# Minibinder against Shewanella redox-active disulfide protein 2

The target is redox-active disulfide protein 2 from Shewanella, or possibly one domain of it. It carries a Cys-x-x-Cys motif (Cys18 to Cys21), the kind of cysteine pair that many thiol redox proteins use for their chemistry.

Target sequence: MLYLQGNNMKRVSVLGDCDKCKKTEEMFKDISEEMAVDLIVKKDTDPQSLVKFKVTKTPAVVIDGELVHSGSVPSRADIEEWLRD

The site lies around that motif and has three neighboring parts. The first runs from Leu15 through the loop residues Gly16, Asp17 and Cys18 into a helix with Lys20 and Cys21. The second starts at Asp44, Thr45 and Asp46 and enters a helix with Pro47, Gln48, Leu50 and Val51. The third is the loop from Lys54 to Thr58. The surface therefore mixes greasy patches (Pro47, Leu50, Val51), exposed loop backbone and positive charge (Lys20, Lys54, Lys57).

The binder is a 92-residue minibinder. Helix 1 is long and rich in isoleucine and leucine, helix 2 mixes hydrophobic and acidic residues, and helix 3 is short, with a lysine-rich tail.

Starting design: MLENKLSAKIIIKIIDIIQIIILQIFPIILEYAKEKKKKKKKGGDEEDEEEDEEIQEIMKSLFRILEAINSLEDAVLAKAGGKKKKKKKKKQ

All structures and outcomes on this page were computed, by modelling each complex and judging its predicted interface; nothing was measured. The starting design had no reliably predicted pose, so its contacts could not be read residue by residue. Each round was compared with the current lead, which at first was this design.

## Round 1: E73R

Glu73 sits on helix 2 of the binder. The edit replaced its negative side chain with a longer, positive one. No dependable contact could be assigned to Glu73 beforehand.

E73R ranked lower than the current lead, which stayed unchanged. The arginine had no trustworthy pose either. A likely reason is charge: the site holds several lysines, which should suit an acid better than a base.

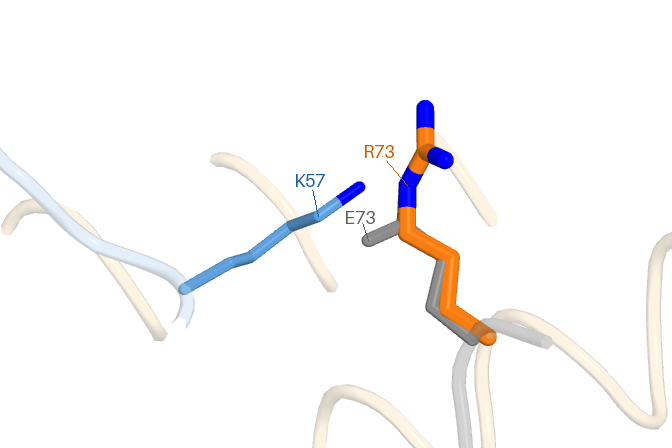
E73R, with the old side chain in gray, the new one in orange and target Lys57 in blue; the old binder is laid onto the new pose. Dashes in these pictures mark polar contacts in a single prediction; the discussion ignores those that don't recur across predictions.

## Round 2: N70Q

Asn70 is also on helix 2. Glutamine keeps the same amide group but adds one carbon to the side chain, so this edit tested length more than polarity. The starting contacts of Asn70 were unresolved.

Predicted binding was weaker, and asparagine was kept. With no confident pose for Gln70, the contacts do not explain the drop; the extra length may simply have fitted poorly.

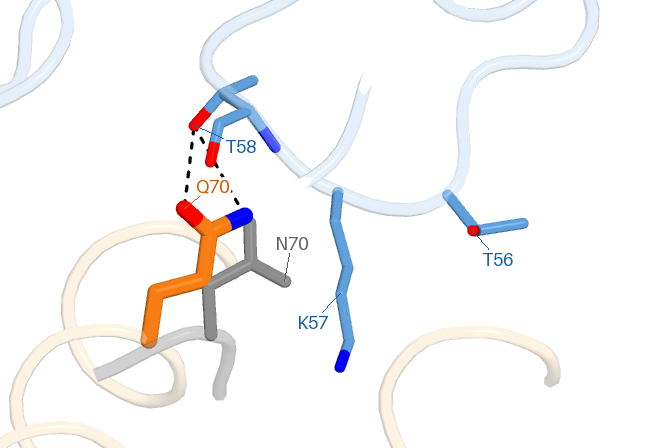
N70Q, shown with target residues Thr56, Lys57 and Thr58.

## Round 3: D16A

Asp16 lies on helix 1. Alanine removed its carboxylate and left a small, neutral side chain. As before, the old residue had no contact that could be relied on.

The edit was computed to be unfavorable, so Asp16 remained. Ala16 gained no clear pose. The loss of a negative charge near a lysine-bearing surface is the plainest explanation, though only an inference.

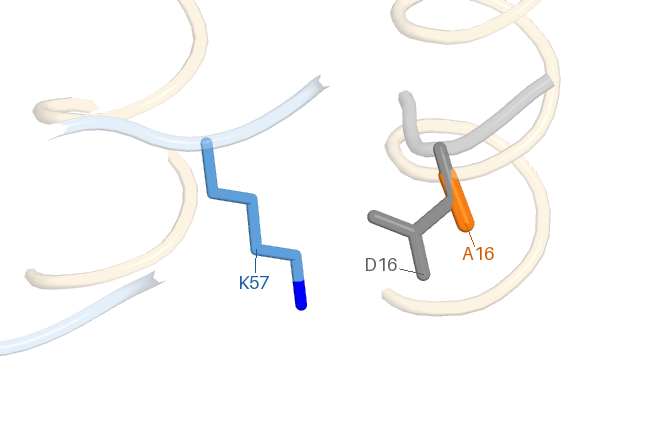
D16A, shown with target residue Lys57.

## Round 4: F63N

Phe63 is on helix 2. Here a large aromatic side chain gave way to a small polar one. What Phe63 touched on the target was uncertain.

Predicted affinity was lower, and the current lead kept its phenylalanine. Asn63 was not confidently placed. The edit gave up much hydrophobic surface, which probably cost more than the new amide could return.

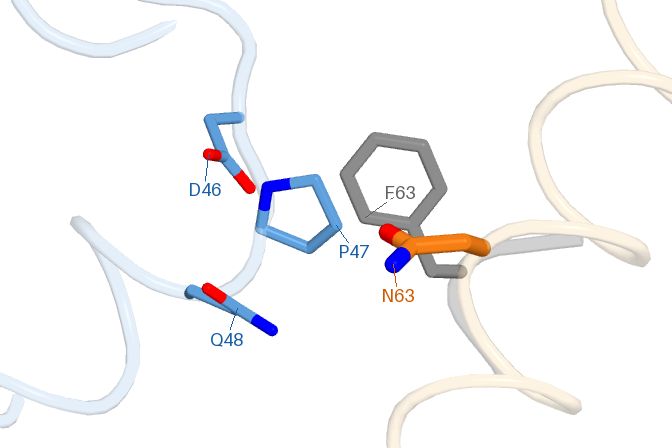
F63N, shown with target residues Asp46, Pro47 and Gln48; the old binder is laid onto the new pose.

## Round 5: L30R

Leu30 lies toward the end of helix 1. Arginine is longer and carries a positive charge in place of leucine's compact, greasy side chain. No firm contact was known for Leu30.

The result was essentially level with the current lead, and the edit was not carried forward. Neither version had a dependable pose, so the contacts give no reason for the tie.

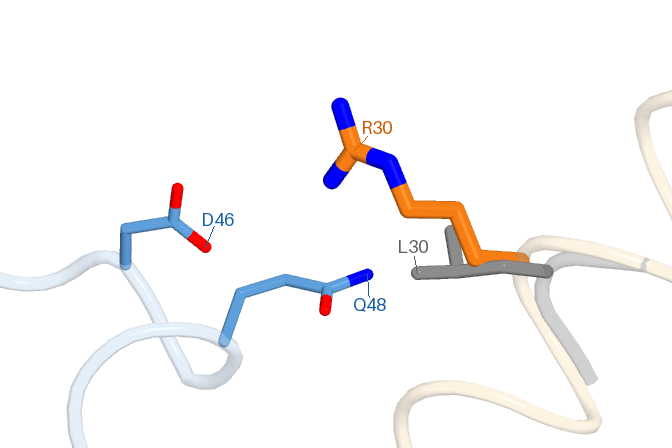
L30R, shown with target residues Asp46 and Gln48; the old binder is laid onto the new pose.

## Round 6: E73W

This round returned to Glu73 on helix 2, whose contacts were still unresolved. Tryptophan offered a big aromatic surface but no charge.

E73W was predicted to destabilize the complex, and Glu73 stayed. Trp73 settled into no confident pose. Arginine and tryptophan have little in common except that both remove the acid, so the missing negative charge is a reasonable suspect for both results.

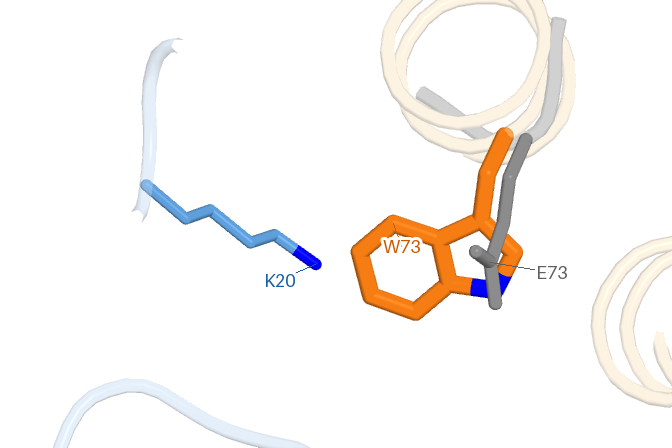
E73W, shown with target residue Lys20; the old binder is laid onto the new pose.

## Round 7: I20H + F63Y + D74E

Three edits came together. On helix 1, Ile20 became histidine, exchanging a greasy side chain for a polar ring. On helix 2, Phe63 gained a hydroxyl as tyrosine, and Asp74 was lengthened to glutamate with its charge intact. None of the three old residues had a reliable contact.

The combination ranked lower and was dropped. No new contact could be assigned, and nothing separates the three effects. Histidine in place of isoleucine is the largest chemical change, but the blame cannot be fixed on it.

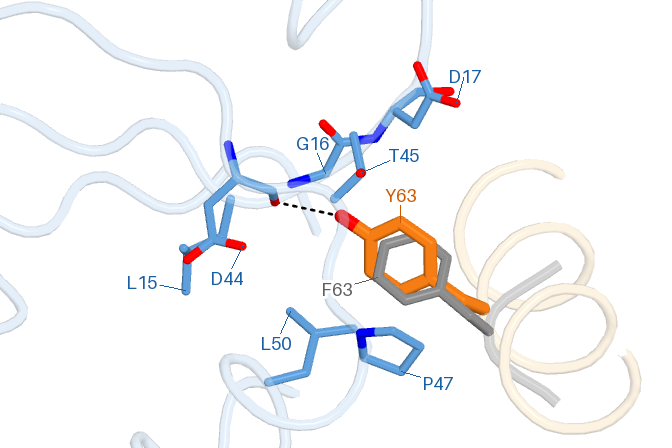
F63Y, shown with target residues Leu15, Gly16, Asp17, Asp44, Thr45, Pro47 and Leu50.

## Round 8: Q19L + L23N + L30V

All three edits fell on helix 1. Gln19 became hydrophobic, Leu23 became polar, and Leu30 was trimmed to valine. The old side chains had no clearly modelled partners.

Together they were computed to be unfavorable, so the current lead did not change. The pose remained uncertain. Losing leucine's hydrophobic surface at position 23 may have hurt, but this round cannot isolate it.

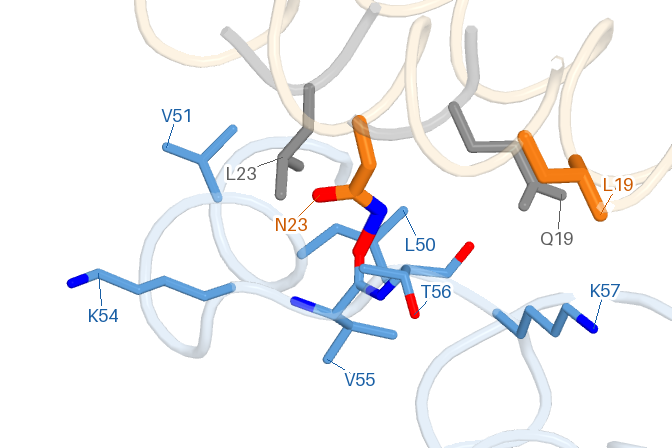
Q19L and L23N, shown with target residues Leu50, Val51, Lys54, Val55, Thr56 and Lys57.

## Round 9: L30Q + F63H + N70T

This set made Leu30 polar on helix 1, and on helix 2 turned Phe63 into histidine and Asn70 into the shorter threonine. Again, no old contact could be stated with confidence.

Predicted binding was weaker, and none of the edits was kept. The new residues had no firm pose. Two of the changes replaced hydrophobic side chains with polar ones, a plausible but unproven cause.

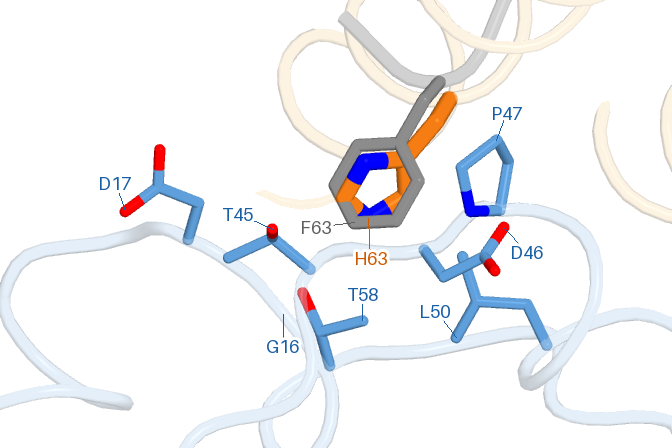
F63H, shown with target residues Gly16, Asp17, Thr45, Asp46, Pro47, Leu50 and Thr58.

## Round 10: L23D

Leu23, near the middle of helix 1, was tested alone. Aspartate is smaller than leucine and negatively charged. The leucine's contacts were not yet resolved.

The change lowered the predicted affinity, and Leu23 was retained. Asp23 found no confident place. Swapping a hydrophobic side chain for a charged one probably removed useful greasy contact.

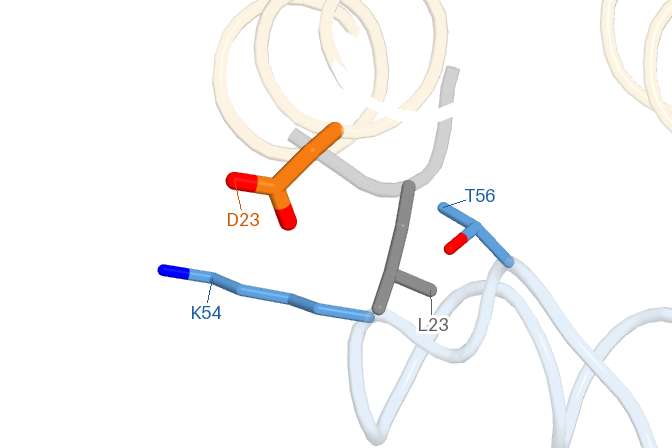
L23D, shown with target residues Lys54 and Thr56; the old binder is laid onto the new pose.

## Round 11: F63L

Position 63 on helix 2 came up again, this time with leucine. The edit kept the hydrophobic character but gave up the aromatic ring. Phe63 still had no settled contacts.

F63L ranked higher and became the current lead. A confident pose now appeared, with Leu63 packed against target Pro47. A smaller, flexible hydrophobic side chain may have fitted this patch more easily than phenylalanine.

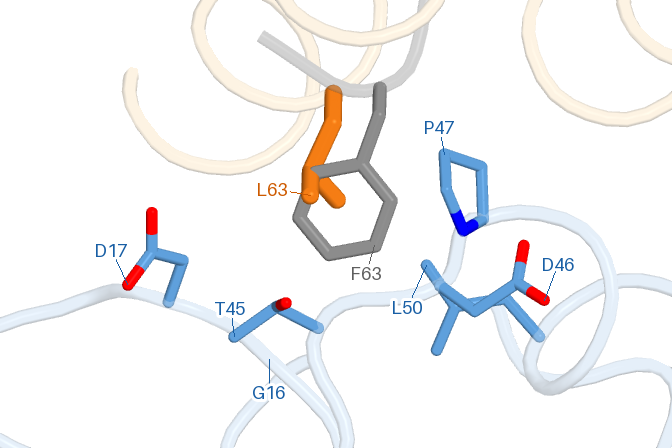
F63L, shown with target residues Gly16, Asp17, Thr45, Asp46, Pro47 and Leu50.

## Round 12: P27V

Pro27 sits within helix 1 and made only slight contact with target Val51. Valine is also hydrophobic, but it has a branched side chain and a free backbone NH, which proline lacks.

The edit was predicted to stabilize the complex, and it was carried forward on top of F63L. Val27 packed properly on Val51, while Leu63 lost its packing on Pro47. The better match between two greasy side chains likely outweighed that loss.

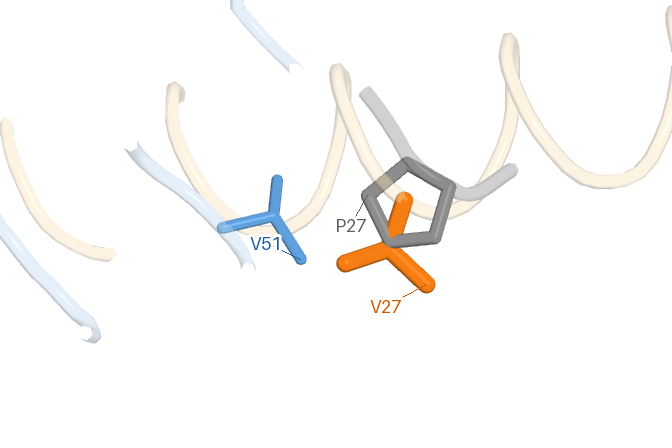
P27V, shown with target residue Val51.

## Round 13: L23H

With a confident pose in hand, the role of Leu23 was visible: it packed on target Leu50, Val51, Lys54 and Thr56. Histidine is polar and aromatic, and able to form hydrogen bonds.

L23H was computed to be unfavorable, so leucine stayed. His23 did form a hydrogen bond to the backbone of Leu50 and still packed on Lys54 and Thr56, but its packing on Leu50 and Val51 was gone. Elsewhere, Glu67 gained contact with Gly16 but lost its hydrogen bond to Thr58, Gln19 no longer packed on Thr56, and Asn70 lost a hydrogen bond to the backbone of Thr56. One new polar contact probably did not repay the lost hydrophobic packing.

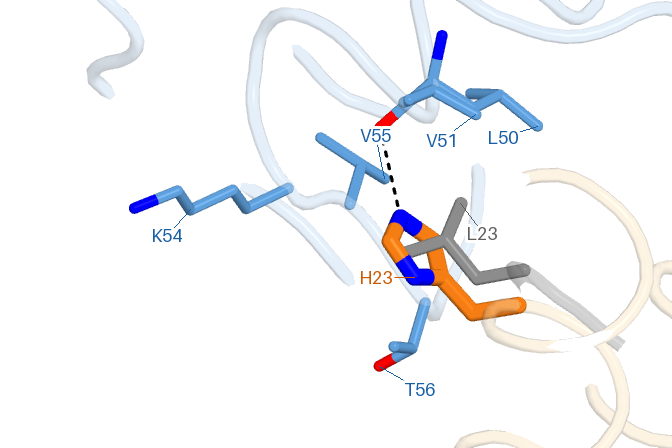
L23H, shown with target residues Leu50, Val51, Lys54, Val55 and Thr56.

## Round 14: E67M

Glu67 on helix 2 was busy beside the cysteine motif. It hydrogen-bonded to the backbone of target Asp17 and Cys18 and to Thr58, and packed on all three residues. Methionine is similar in length, but uncharged and greasy.

Predicted binding was far weaker, and Glu67 was kept. The confident pose vanished altogether. Methionine's side chain cannot replace the carboxylate's hydrogen bonds, which is the likeliest cause of so large a drop.

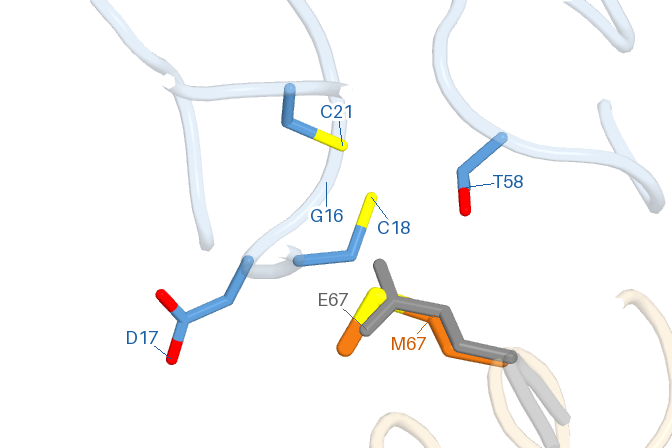
E67M, shown with target residues Gly16, Asp17, Cys18, Cys21 and Thr58.

## Round 15: K34E + L63Y + K85A

Lys34, at the end of helix 1, reversed its charge; Lys85, on helix 3, lost its charge; and Leu63, on helix 2, became a larger aromatic residue with a hydroxyl. Neither lysine had a lasting target contact, and Leu63 only grazed Asp17, Thr45 and Leu50.

The trio ranked higher, and all three edits entered the current lead. Tyr63 now packed on Gly16, Thr45, Pro47 and Leu50 and hydrogen-bonded to the backbone of Gly16. Glu67 also packed on Gly16, while Asn70 lost its hydrogen bonds to the backbone of Thr56 and Thr58 and its packing on Lys57. Positions 34 and 85 still made no steady contact. Tyrosine's size and polar tip may account for the gain, but the edits were never separated.

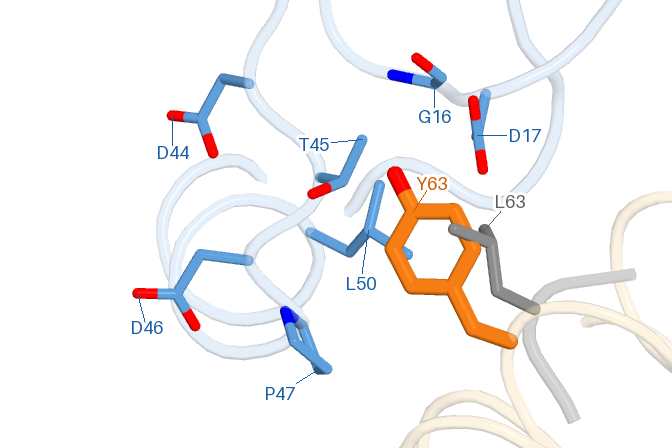
L63Y, shown with target residues Gly16, Asp17, Asp44, Thr45, Asp46, Pro47 and Leu50.

## Round 16: Q19L

Gln19 on helix 1 packed on target Thr56 and Lys57. Leucine is about as bulky but has no polar group. The same edit had appeared in round 8, alongside two others and in a different background.

Here, alone, it gave a higher predicted affinity and joined the current lead. Leu19 packed on the same two residues, and Asn70 regained its hydrogen bonds to the backbone of Thr56 and Thr58. Leucine may suit a packing role better than glutamine, although its own contacts hardly changed.

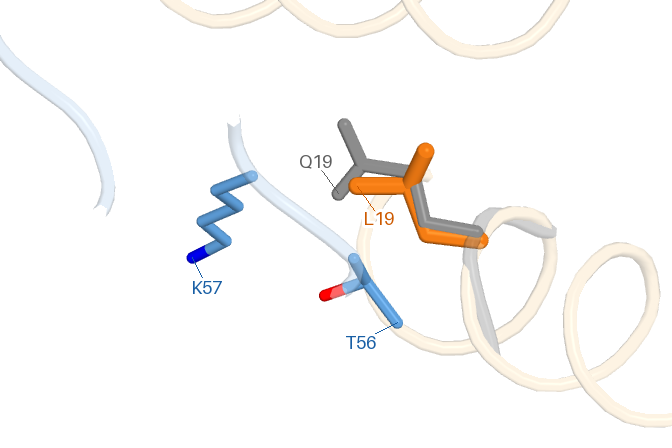
Q19L, shown with target residues Thr56 and Lys57.

## The resulting design

The best design overall was the one from round 16. It combines Q19L, P27V, K34E, F63Y (reached by way of leucine) and K85A, and it ranked far above the starting design, with a confident predicted interface.

Final design: MLENKLSAKIIIKIIDIILIIILQIFVIILEYAEEKKKKKKKGGDEEDEEEDEEIQEIMKSLYRILEAINSLEDAVLAKAGGKKAKKKKKKQ

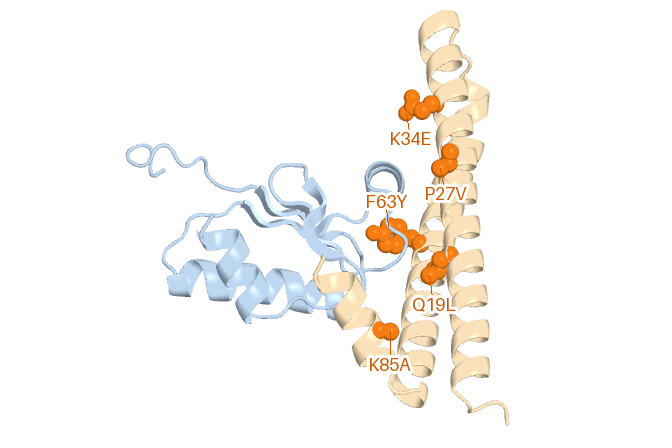
The whole final complex, with the target in pale blue, the binder in pale orange and the side chains that differ from the start as orange spheres.

## What this target wants from a binder

The predictions favor a hydrophobic face on helix 1. Leu23 is its best-tested member: it packs on Leu50, Val51, Lys54 and Thr56, and aspartate and histidine each ranked lower there. Val27 adds packing on Val51, and Leu19 covers Thr56 and Lys57. Leu30 packs on Gln48 and Val51, but its need for leucine is less certain, since arginine came out level and valine and glutamine were tried only within losing groups.

Position 63 on helix 2 favors a side chain that can fill the space by Pro47 and Leu50. Asparagine ranked lower, and leucine improved on phenylalanine. Tyrosine, which also reaches the Gly16 backbone, appeared in one losing and one winning group, so its value seems to depend on its surroundings.

Polar side chains are favored where the target exposes loop backbone. Glu67 serves Asp17, Cys18 and Thr58, and its loss was the costliest single edit. Asn70 bonds to Thr56 and Thr58, and even glutamine ranked lower there.

Around the lysines, the predictions favor acids. Asp16 and Glu73 both form salt bridges with Lys57 in the final model, and removing either charge ranked lower. Asp74 pairs with Lys20, though it was never tested alone.

What the predictions advise against is polar or charged groups at position 23, greasy replacements for Glu67, and loss of negative charge facing Lys57.